Researcher: The target is the bacterial spore germination immunoglobulin-like domain-containing protein from an Acidobacteriota bacterium.

Target sequence: MALSLGACGGSSTTSPSSTTSPSPSNPPTITNTPSAAPVTVSPDPNYEWSTTFTVTMTESAGVPVTIRSISATLQQAAGGIIVTPPTGLSEVYRYEVKSPSNRLPANGTLTIGFTFLYTLPQPGDEALVTVTLNCYDDSGNPYPQTVQVKVV

Starting minibinder sequence: MDIEGVRLRLRELPSAGDPPEEVTLTARVPFDQIEAIQDLFEENGYFVVEFMVAGGKPWRVEFHLVRA

Predicted complex (target, then binder):
């Protein structure tokens, strides 16, 4: 039947195979776009550096997802890796996440805001933020997203 | 409060009458459990509209929640 599925594909490619109802197992197509690449830093009175950016998620397969959780880490991009807490230093960064919704609609968008405040051990070092978005479709299938954002 | 304290607090909200539409909670969260505490909020009908992570071991996190 797999080759019959191939025959279904072969013979039915001229048929409207797009009329096949989407199944709960059809994956969403998610694209994650940072507001800049790279994002830039500003001075911070309490930490050395501040950066603010957004990630816009876009779904394009007609499959909505729910973002169950968001996390982010910051590390040094050049000259080494900042060890994230708990390295024995106090936090070398803090961050804030703002999202207007936990839902990325079918064929829709969601824009999530991030702010990092941080100090690097080496002056002039660049940073790398890694954002994780744990998304699930309505059937409970996971579609984790990882977005890396360079900060200069 | 720790994650178990958050669980207890969320259980108490419906018992105090109509659950509030907006809640602010501050918790001490091990850095590897920031995702798990968000799942806990969702399981209890709250969406995290904003959270701020700061400071110490464990992290001090302020969550701003709205009813889903």

Modeller: Every structure here, and every gain, loss or neutral effect, is a computational estimate rather than a measurement.

Researcher: The first variant has lysine in place of Phe51, on the binder's second strand. The phenylalanine rests against the target's Ile70, Tyr95 and Val97, and its backbone hydrogen-bonds to that of Val97. What happens?

Modeller: Computed binding goes down sharply, and no reliable bound arrangement emerges. The likely reason is that a charged side chain is costly to bury in this hydrophobic patch. The starting sequence remains the working design.

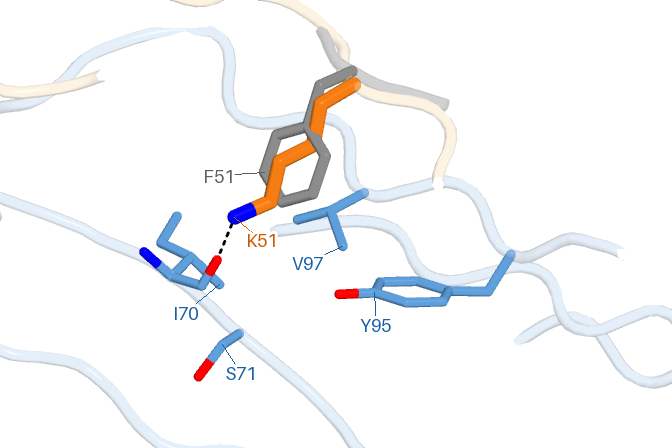
Lysine in place of Phe51 near target Ile70, Tyr95 and Val97, with the old side chain gray, the new one orange and target residues blue. Dashes in these pictures mark polar contacts in a single prediction; the discussion ignores those that don't recur across predictions.

Researcher: What about aspartate in place of Glu43, on the second helix, with tyrosine in place of Phe47, on the second strand? Glu43 only grazes the target's Arg68, while Phe47 lies against the target loop of Pro100, Ser101 and Asn102.

Modeller: That is a predicted gain, and both changes enter the working design. Asp43 forms a salt bridge with Arg68, the binder's Asp39 adds a backbone hydrogen bond to that arginine, and Tyr47 touches Ser101 and Asn102. Better charge pairing may contribute, but neither change is tested alone.

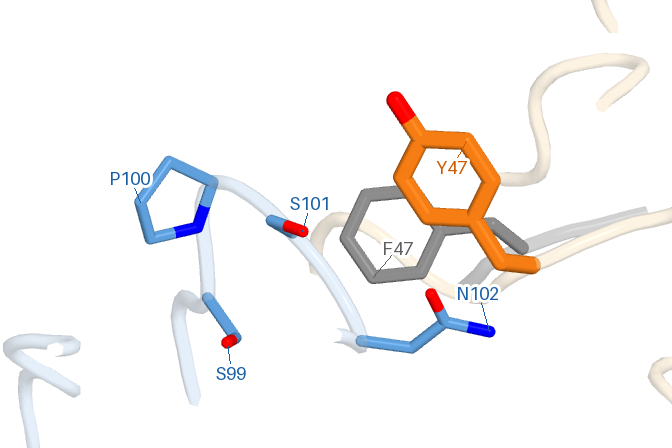
Tyrosine in place of Phe47, beside target Ser99, Pro100, Ser101 and Asn102.

Researcher: Next is isoleucine in place of Val53. This second-strand valine touches the target's Tyr95 and pairs with it backbone to backbone.

Modeller: The predicted loss is large, so valine stays. The binder can no longer be placed with confidence. Isoleucine is only one carbon larger, which suggests there is little spare room where the strands meet.

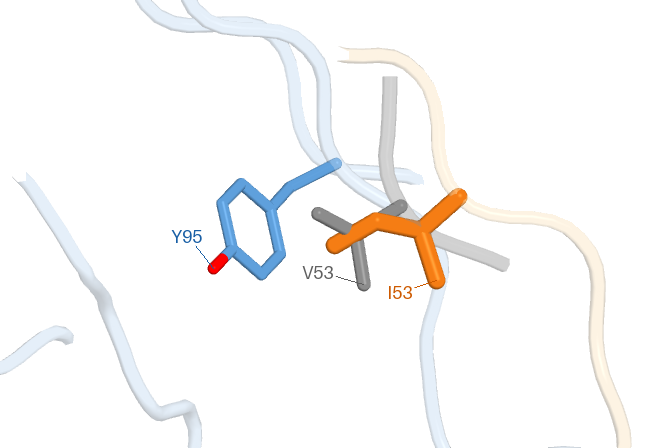
Isoleucine in place of Val53, laid onto the earlier design's pose beside target Tyr95.

Researcher: On the second helix, how does tyrosine in place of Glu35 fare alongside methionine in place of Glu42? Glu35 touches the target's Ser69 and Ser71 and hydrogen-bonds to Ser71 and Asn134. Glu42 touches the target's Arg68 and Asn102, hydrogen-bonding to the latter.

Modeller: Computed binding goes down, and neither change is kept. Both new side chains still lie against their neighbours, but the hydrogen bonds are gone. These polar surfaces probably reward more than contact alone.

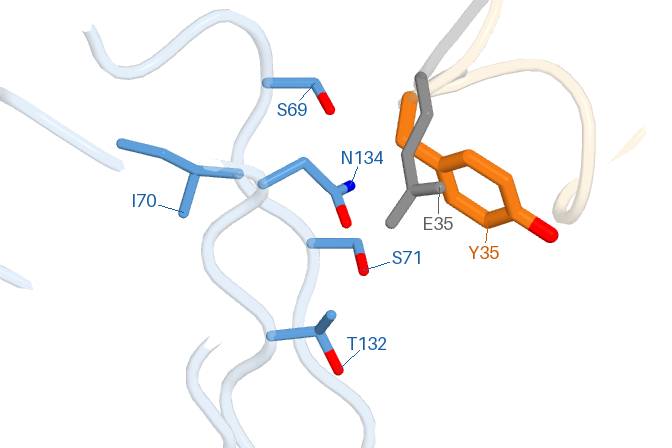
Tyrosine in place of Glu35, near target Ser69, Ser71 and Asn134.

Researcher: Another variant has arginine in place of Glu42 and glutamate in place of Gly55. Glu42 meets the target's Arg68 and Asn102, while Gly55, in a binder loop, just brushes the target's Ser90, Glu91 and Tyr93.

Modeller: The pair is predicted to be very damaging and is dropped. There is no dependable complex to inspect, but each change could bring like charges together: Arg42 near Arg68, and Glu55 near Glu91.

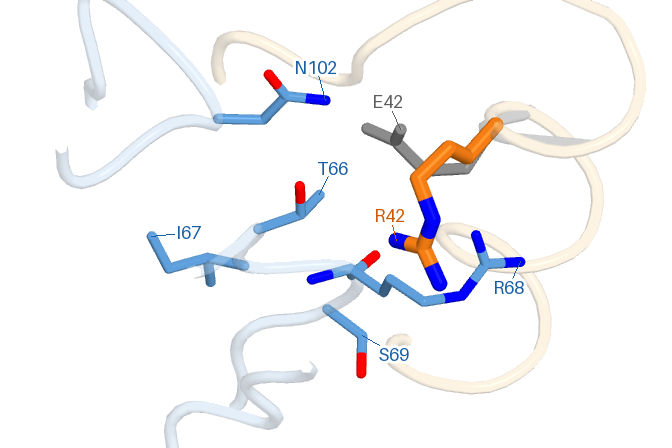
Arginine in place of Glu42, overlaid on the earlier design's pose near target Arg68 and Asn102.

Researcher: What does alanine in place of Phe51 do, where the ring meets the target's Ile70, Tyr95 and Val97?

Modeller: The predicted effect is strongly negative, and the binder's position becomes uncertain. A methyl group presumably leaves most of the patch uncovered. Since alanine is neutral, the earlier lysine result may reflect the missing ring as well as the charge. Phe51 stays.

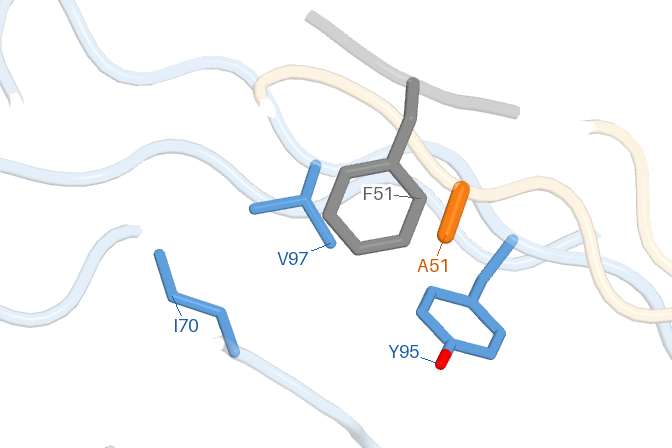
Alanine in place of Phe51, facing target Ile70, Tyr95 and Val97.

Researcher: Now take leucine in place of Val53 and leucine in place of Trp59. The valine sits against the target's Tyr95, and the tryptophan, on the binder's third strand, against the target's Tyr93.

Modeller: Together they give a large predicted loss, with no trustworthy pose, and are set aside. Leucine may fit poorly at 53, or the loss of aromatic contact at 59 may matter. This variant cannot separate the two.

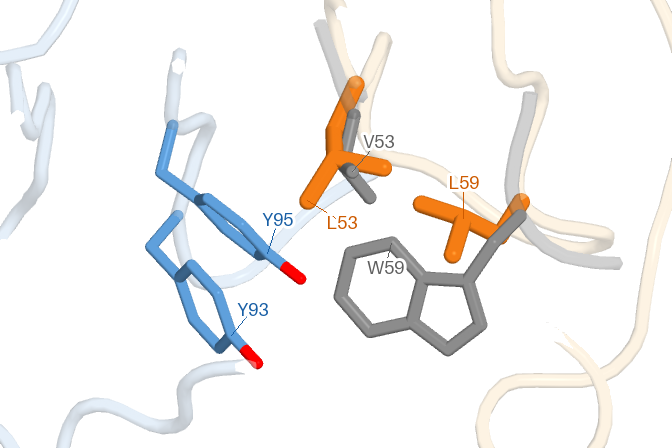
Leucine in place of both Val53 and Trp59, laid onto the earlier design's pose by target Tyr93 and Tyr95.

Researcher: On the second strand, what of arginine in place of Glu50 with tyrosine in place of Ala54? Glu50 touches the target's Lys98 and sits near its similarly charged Glu96. Ala54 hardly reaches the target's Glu91 and Arg94.

Modeller: Computed binding goes up, and the working design takes both. Arg50 keeps the Lys98 contact without the like-charge pairing with Glu96, and Tyr54 lies against Arg94. Relief of repulsion and added contact surface are both plausible causes, in unknown shares.

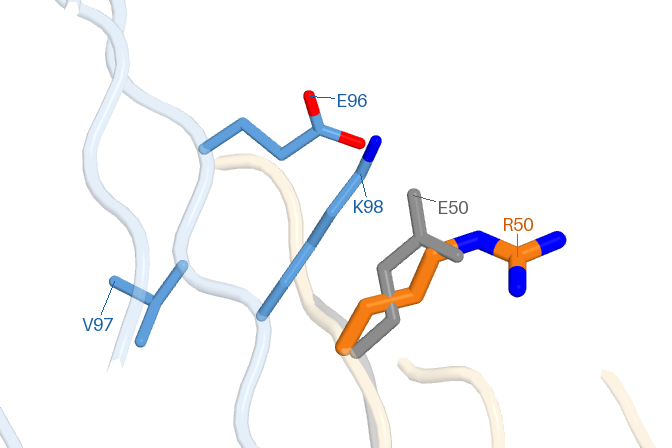
Arginine in place of Glu50, across from target Glu96, Val97 and Lys98.

Researcher: Then comes phenylalanine in place of Tyr47, with isoleucine in place of Val53. In the working design, Tyr47 rests on the target loop and now hydrogen-bonds to its Ser99, Ser101 and Asn102. Val53 still pairs with the target's Tyr95.

Modeller: Computed binding goes down steeply, no credible complex forms, and neither change carries forward. Losing the hydroxyl may hurt, but isoleucine at 53 is very damaging by itself in the earlier variant and could explain this result too.

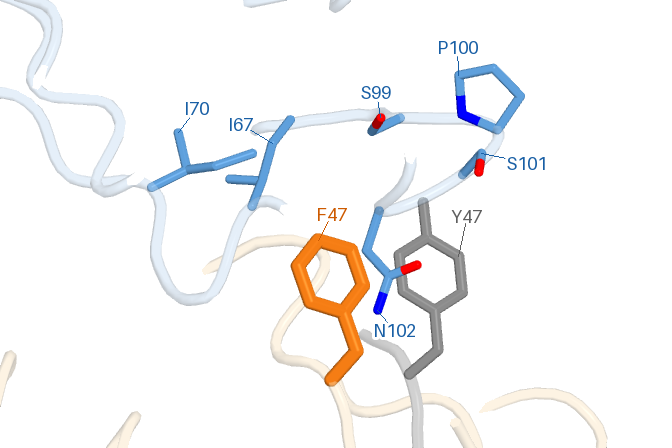
Phenylalanine in place of Tyr47, near target Ser99, Pro100, Ser101 and Asn102.

Researcher: And aspartate in place of Gly56? This binder loop residue makes only glancing contact with the target's Ser90.

Modeller: It brings a large predicted loss and leaves the binding mode unresolved, so glycine is retained. So faint a contact does not explain that. The loop may need a backbone shape that favors glycine, or the target's nearby Glu91 may repel the aspartate.

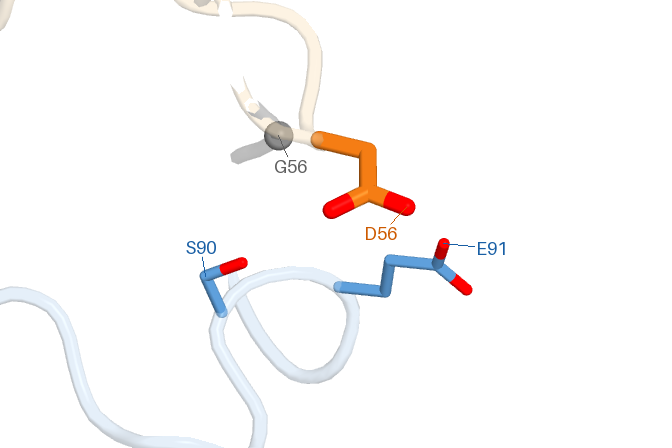
Aspartate in place of Gly56, superimposed on the earlier design's pose near target Ser90 and Glu91.

Researcher: Back on the helix, a variant has aspartate in place of Glu35 and glycine in place of Gln38. Glu35 hydrogen-bonds to the target's Ser71 and Asn134. Gln38 touches the target's Ser69 and hydrogen-bonds to its Ile70 backbone.

Modeller: This is predicted to be severely damaging, with no clear placement, and is discarded. Aspartate may be too short to reach glutamate's partners, while glycine removes a hydrogen-bonding side chain and tends to destabilize helices. Either could be responsible.

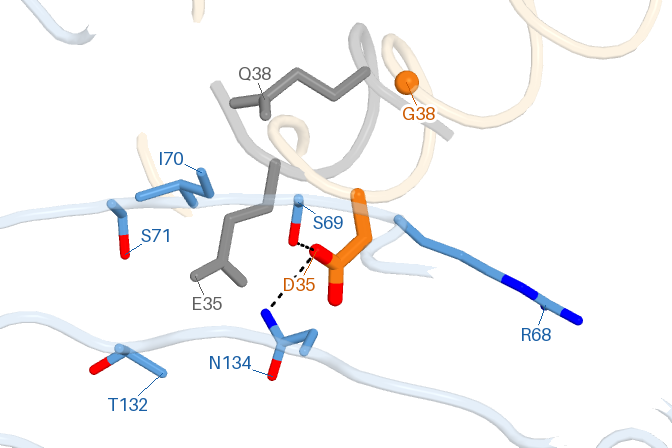
Aspartate in place of Glu35 and glycine in place of Gln38, near target Ser69, Ile70, Ser71 and Asn134.

Researcher: How about glutamate in place of Asp43 with isoleucine in place of Phe51? Asp43 has the salt bridge to the target's Arg68, and Phe51 covers the target's Ile70, Tyr95 and Val97.

Modeller: The predicted loss is large, the pose is uncertain, and the working design stands. Glutamate at 43 is compatible with the starting complex, so suspicion falls mainly on isoleucine. Though hydrophobic, it may be unable to stand in for a flat ring.

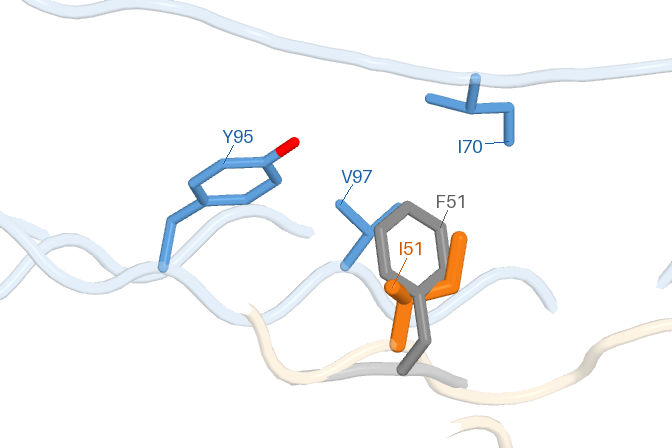
Isoleucine in place of Phe51, beside target Ile70, Tyr95 and Val97.

Researcher: Consider histidine in place of Glu35 and asparagine in place of Phe51. The glutamate bonds to the target's Ser71 and Asn134, and the phenylalanine occupies that same hydrophobic patch.

Modeller: The predicted effect is heavily negative, and both are left behind. No convincing interface remains. A small polar amide at 51 would fit the pattern of losses there, although histidine may also disturb the hydrogen bonds at 35.

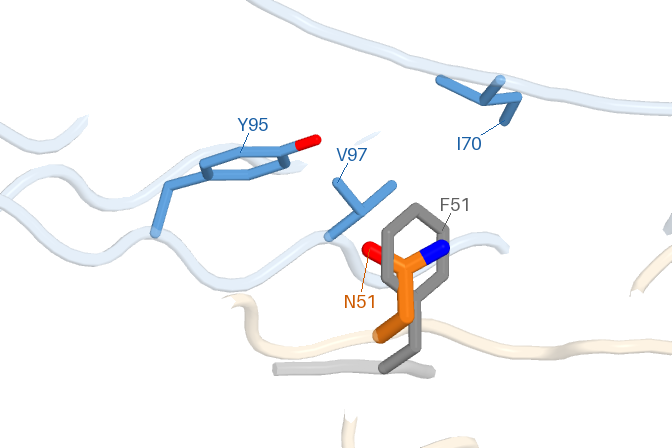
Asparagine in place of Phe51, laid onto the earlier design's pose with target Ile70, Tyr95 and Val97.

Researcher: What follows from threonine in place of Glu35 and tryptophan in place of Tyr54? Glu35 engages the target's Ser69, Ser71 and Asn134, and Tyr54 leans on the target's Arg94.

Modeller: Computed binding goes far down, so neither is adopted. Trp54 still meets Arg94, but Thr35 touches only Ser69 and lacks the hydrogen bonds. The binder's Glu42 also stops resting against the target's Asn102. The short reach of threonine seems the likelier cause, though tryptophan cannot be ruled out.

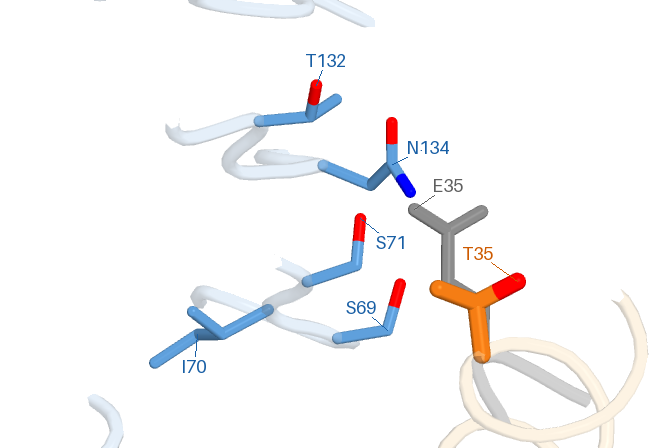
Threonine in place of Glu35, near target Ser69, Ser71 and Asn134.

Researcher: Next is lysine in place of Gly55. In the working design, this glycine shares a backbone hydrogen bond with the target's Tyr93.

Modeller: The change is predicted to be advantageous and joins the working design. Lys55 keeps that bond, lies along Tyr93 and hydrogen-bonds to the backbone of the target's Glu91. These additions probably explain the gain, and a positive charge may suit the acidic neighbour. Elsewhere, binder Phe31 gains contact with target Ser71, while binder Glu42 and Phe51 no longer rest against target Asn102 and Tyr95, respectively.

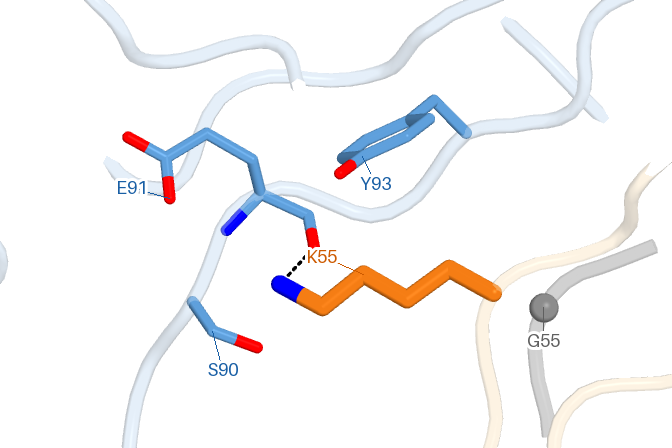
Lysine in place of Gly55, beside target Ser90, Glu91 and Tyr93.

Researcher: What about tryptophan in place of Phe51, whose ring now touches the target's Ile70 and Val97?

Modeller: There is a large predicted loss and no well-defined complex, so phenylalanine remains. The double ring is probably too bulky. Taken with the other substitutions here, this suggests that the patch selects for size and shape as well as hydrophobicity.

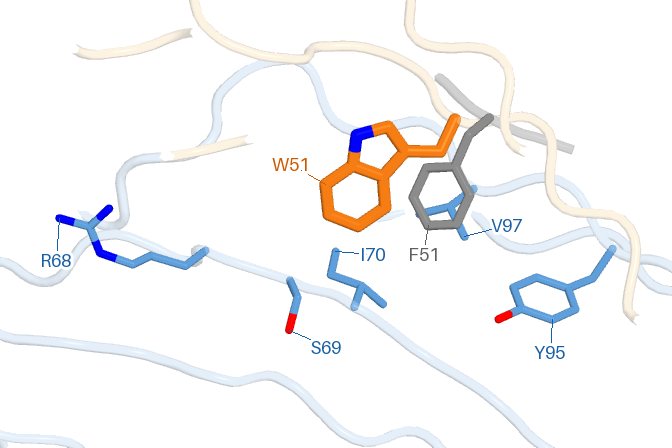
Tryptophan in place of Phe51, near target Ile70, Tyr95 and Val97.

Researcher: Another variant has asparagine in place of Tyr47 and phenylalanine in place of Arg50. Tyr47 lies along the target from Ser99 to Asn102, hydrogen-bonding to the Ser99 and Ser101 backbone. Arg50 touches the target's Lys98.

Modeller: The combination is predicted to be highly damaging and is not kept. Without a reliable pose the cause is open. Asparagine may be too small to cover the loop, and phenylalanine removes a positive charge near the target's Glu96.

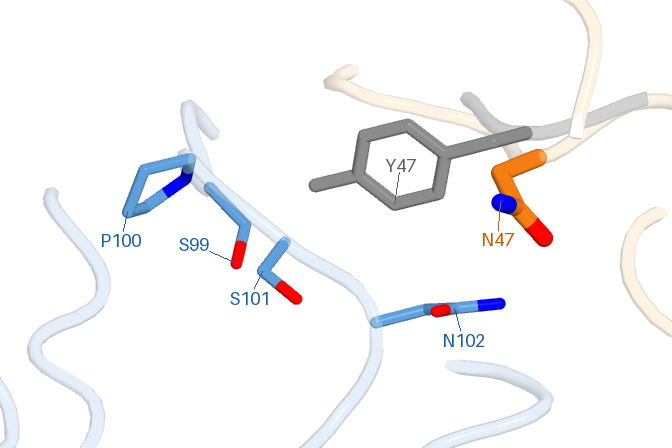
Asparagine in place of Tyr47, overlaid on the earlier design's pose beside target Ser99 to Asn102.

Researcher: And isoleucine in place of Met52? This second-strand methionine lies against the target's Arg94 and Glu96.

Modeller: Computed binding goes down sharply, so methionine stays. Ile52 touches the same residues, but other contacts shift. Binder Phe31 trades target Ser71 for Tyr93 and Tyr95, binder Trp59 loses Tyr93, and binder Arg50 gains Glu96. The local contacts do not explain the loss; the branched side chain may alter how the binder sits.

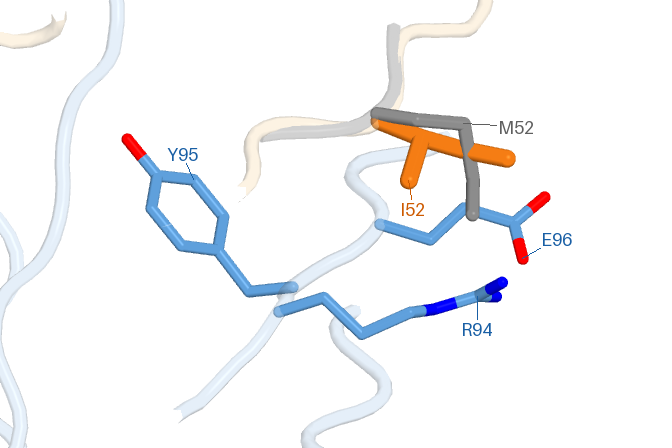
Isoleucine in place of Met52, across from target Arg94, Tyr95 and Glu96.

Researcher: Which design comes out best overall?

Modeller: The working design carrying Asp43, Tyr47, Arg50, Tyr54 and Lys55. It shows a large predicted gain over the start, and its interface is modelled with confidence.

Its sequence is: MDIEGVRLRLRELPSAGDPPEEVTLTARVPFDQIEAIQDLFEDNGYYVVRFMVYKGKPWRVEFHLVRA

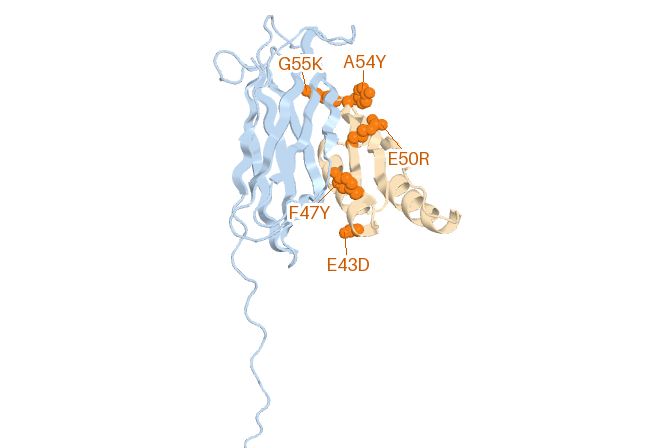
The final complex, with the target pale blue, the binder pale orange and side chains that differ from the start as orange spheres.

Researcher: So what does this target want from a binder?

Modeller: The predictions favor a binder strand and adjoining loop whose backbone, at 49, 51, 53 and 55, pairs with the target's Ser99, Val97, Tyr95 and Tyr93. Side-chain shape appears critical along it: phenylalanine at 51 for the hydrophobic patch, compact valine at 53 and flexible methionine at 52. Lysine at 55 is a predicted gain by itself. Tyrosines at 47 and 54 and arginine at 50 are favored as parts of paired changes, and Trp59 supplies aromatic contact with the target's Tyr93.

On the binder's helix, the predictions favor polar side chains with enough reach to hydrogen-bond, Glu35 and Gln38, and acidic ones at 39, 42 and 43 around the target's Arg68. They argue against replacing Phe51 or putting isoleucine at 52 or 53 or aspartate at 56. Less directly, they also argue against giving up the helix's hydrogen bonds or setting like charges face to face.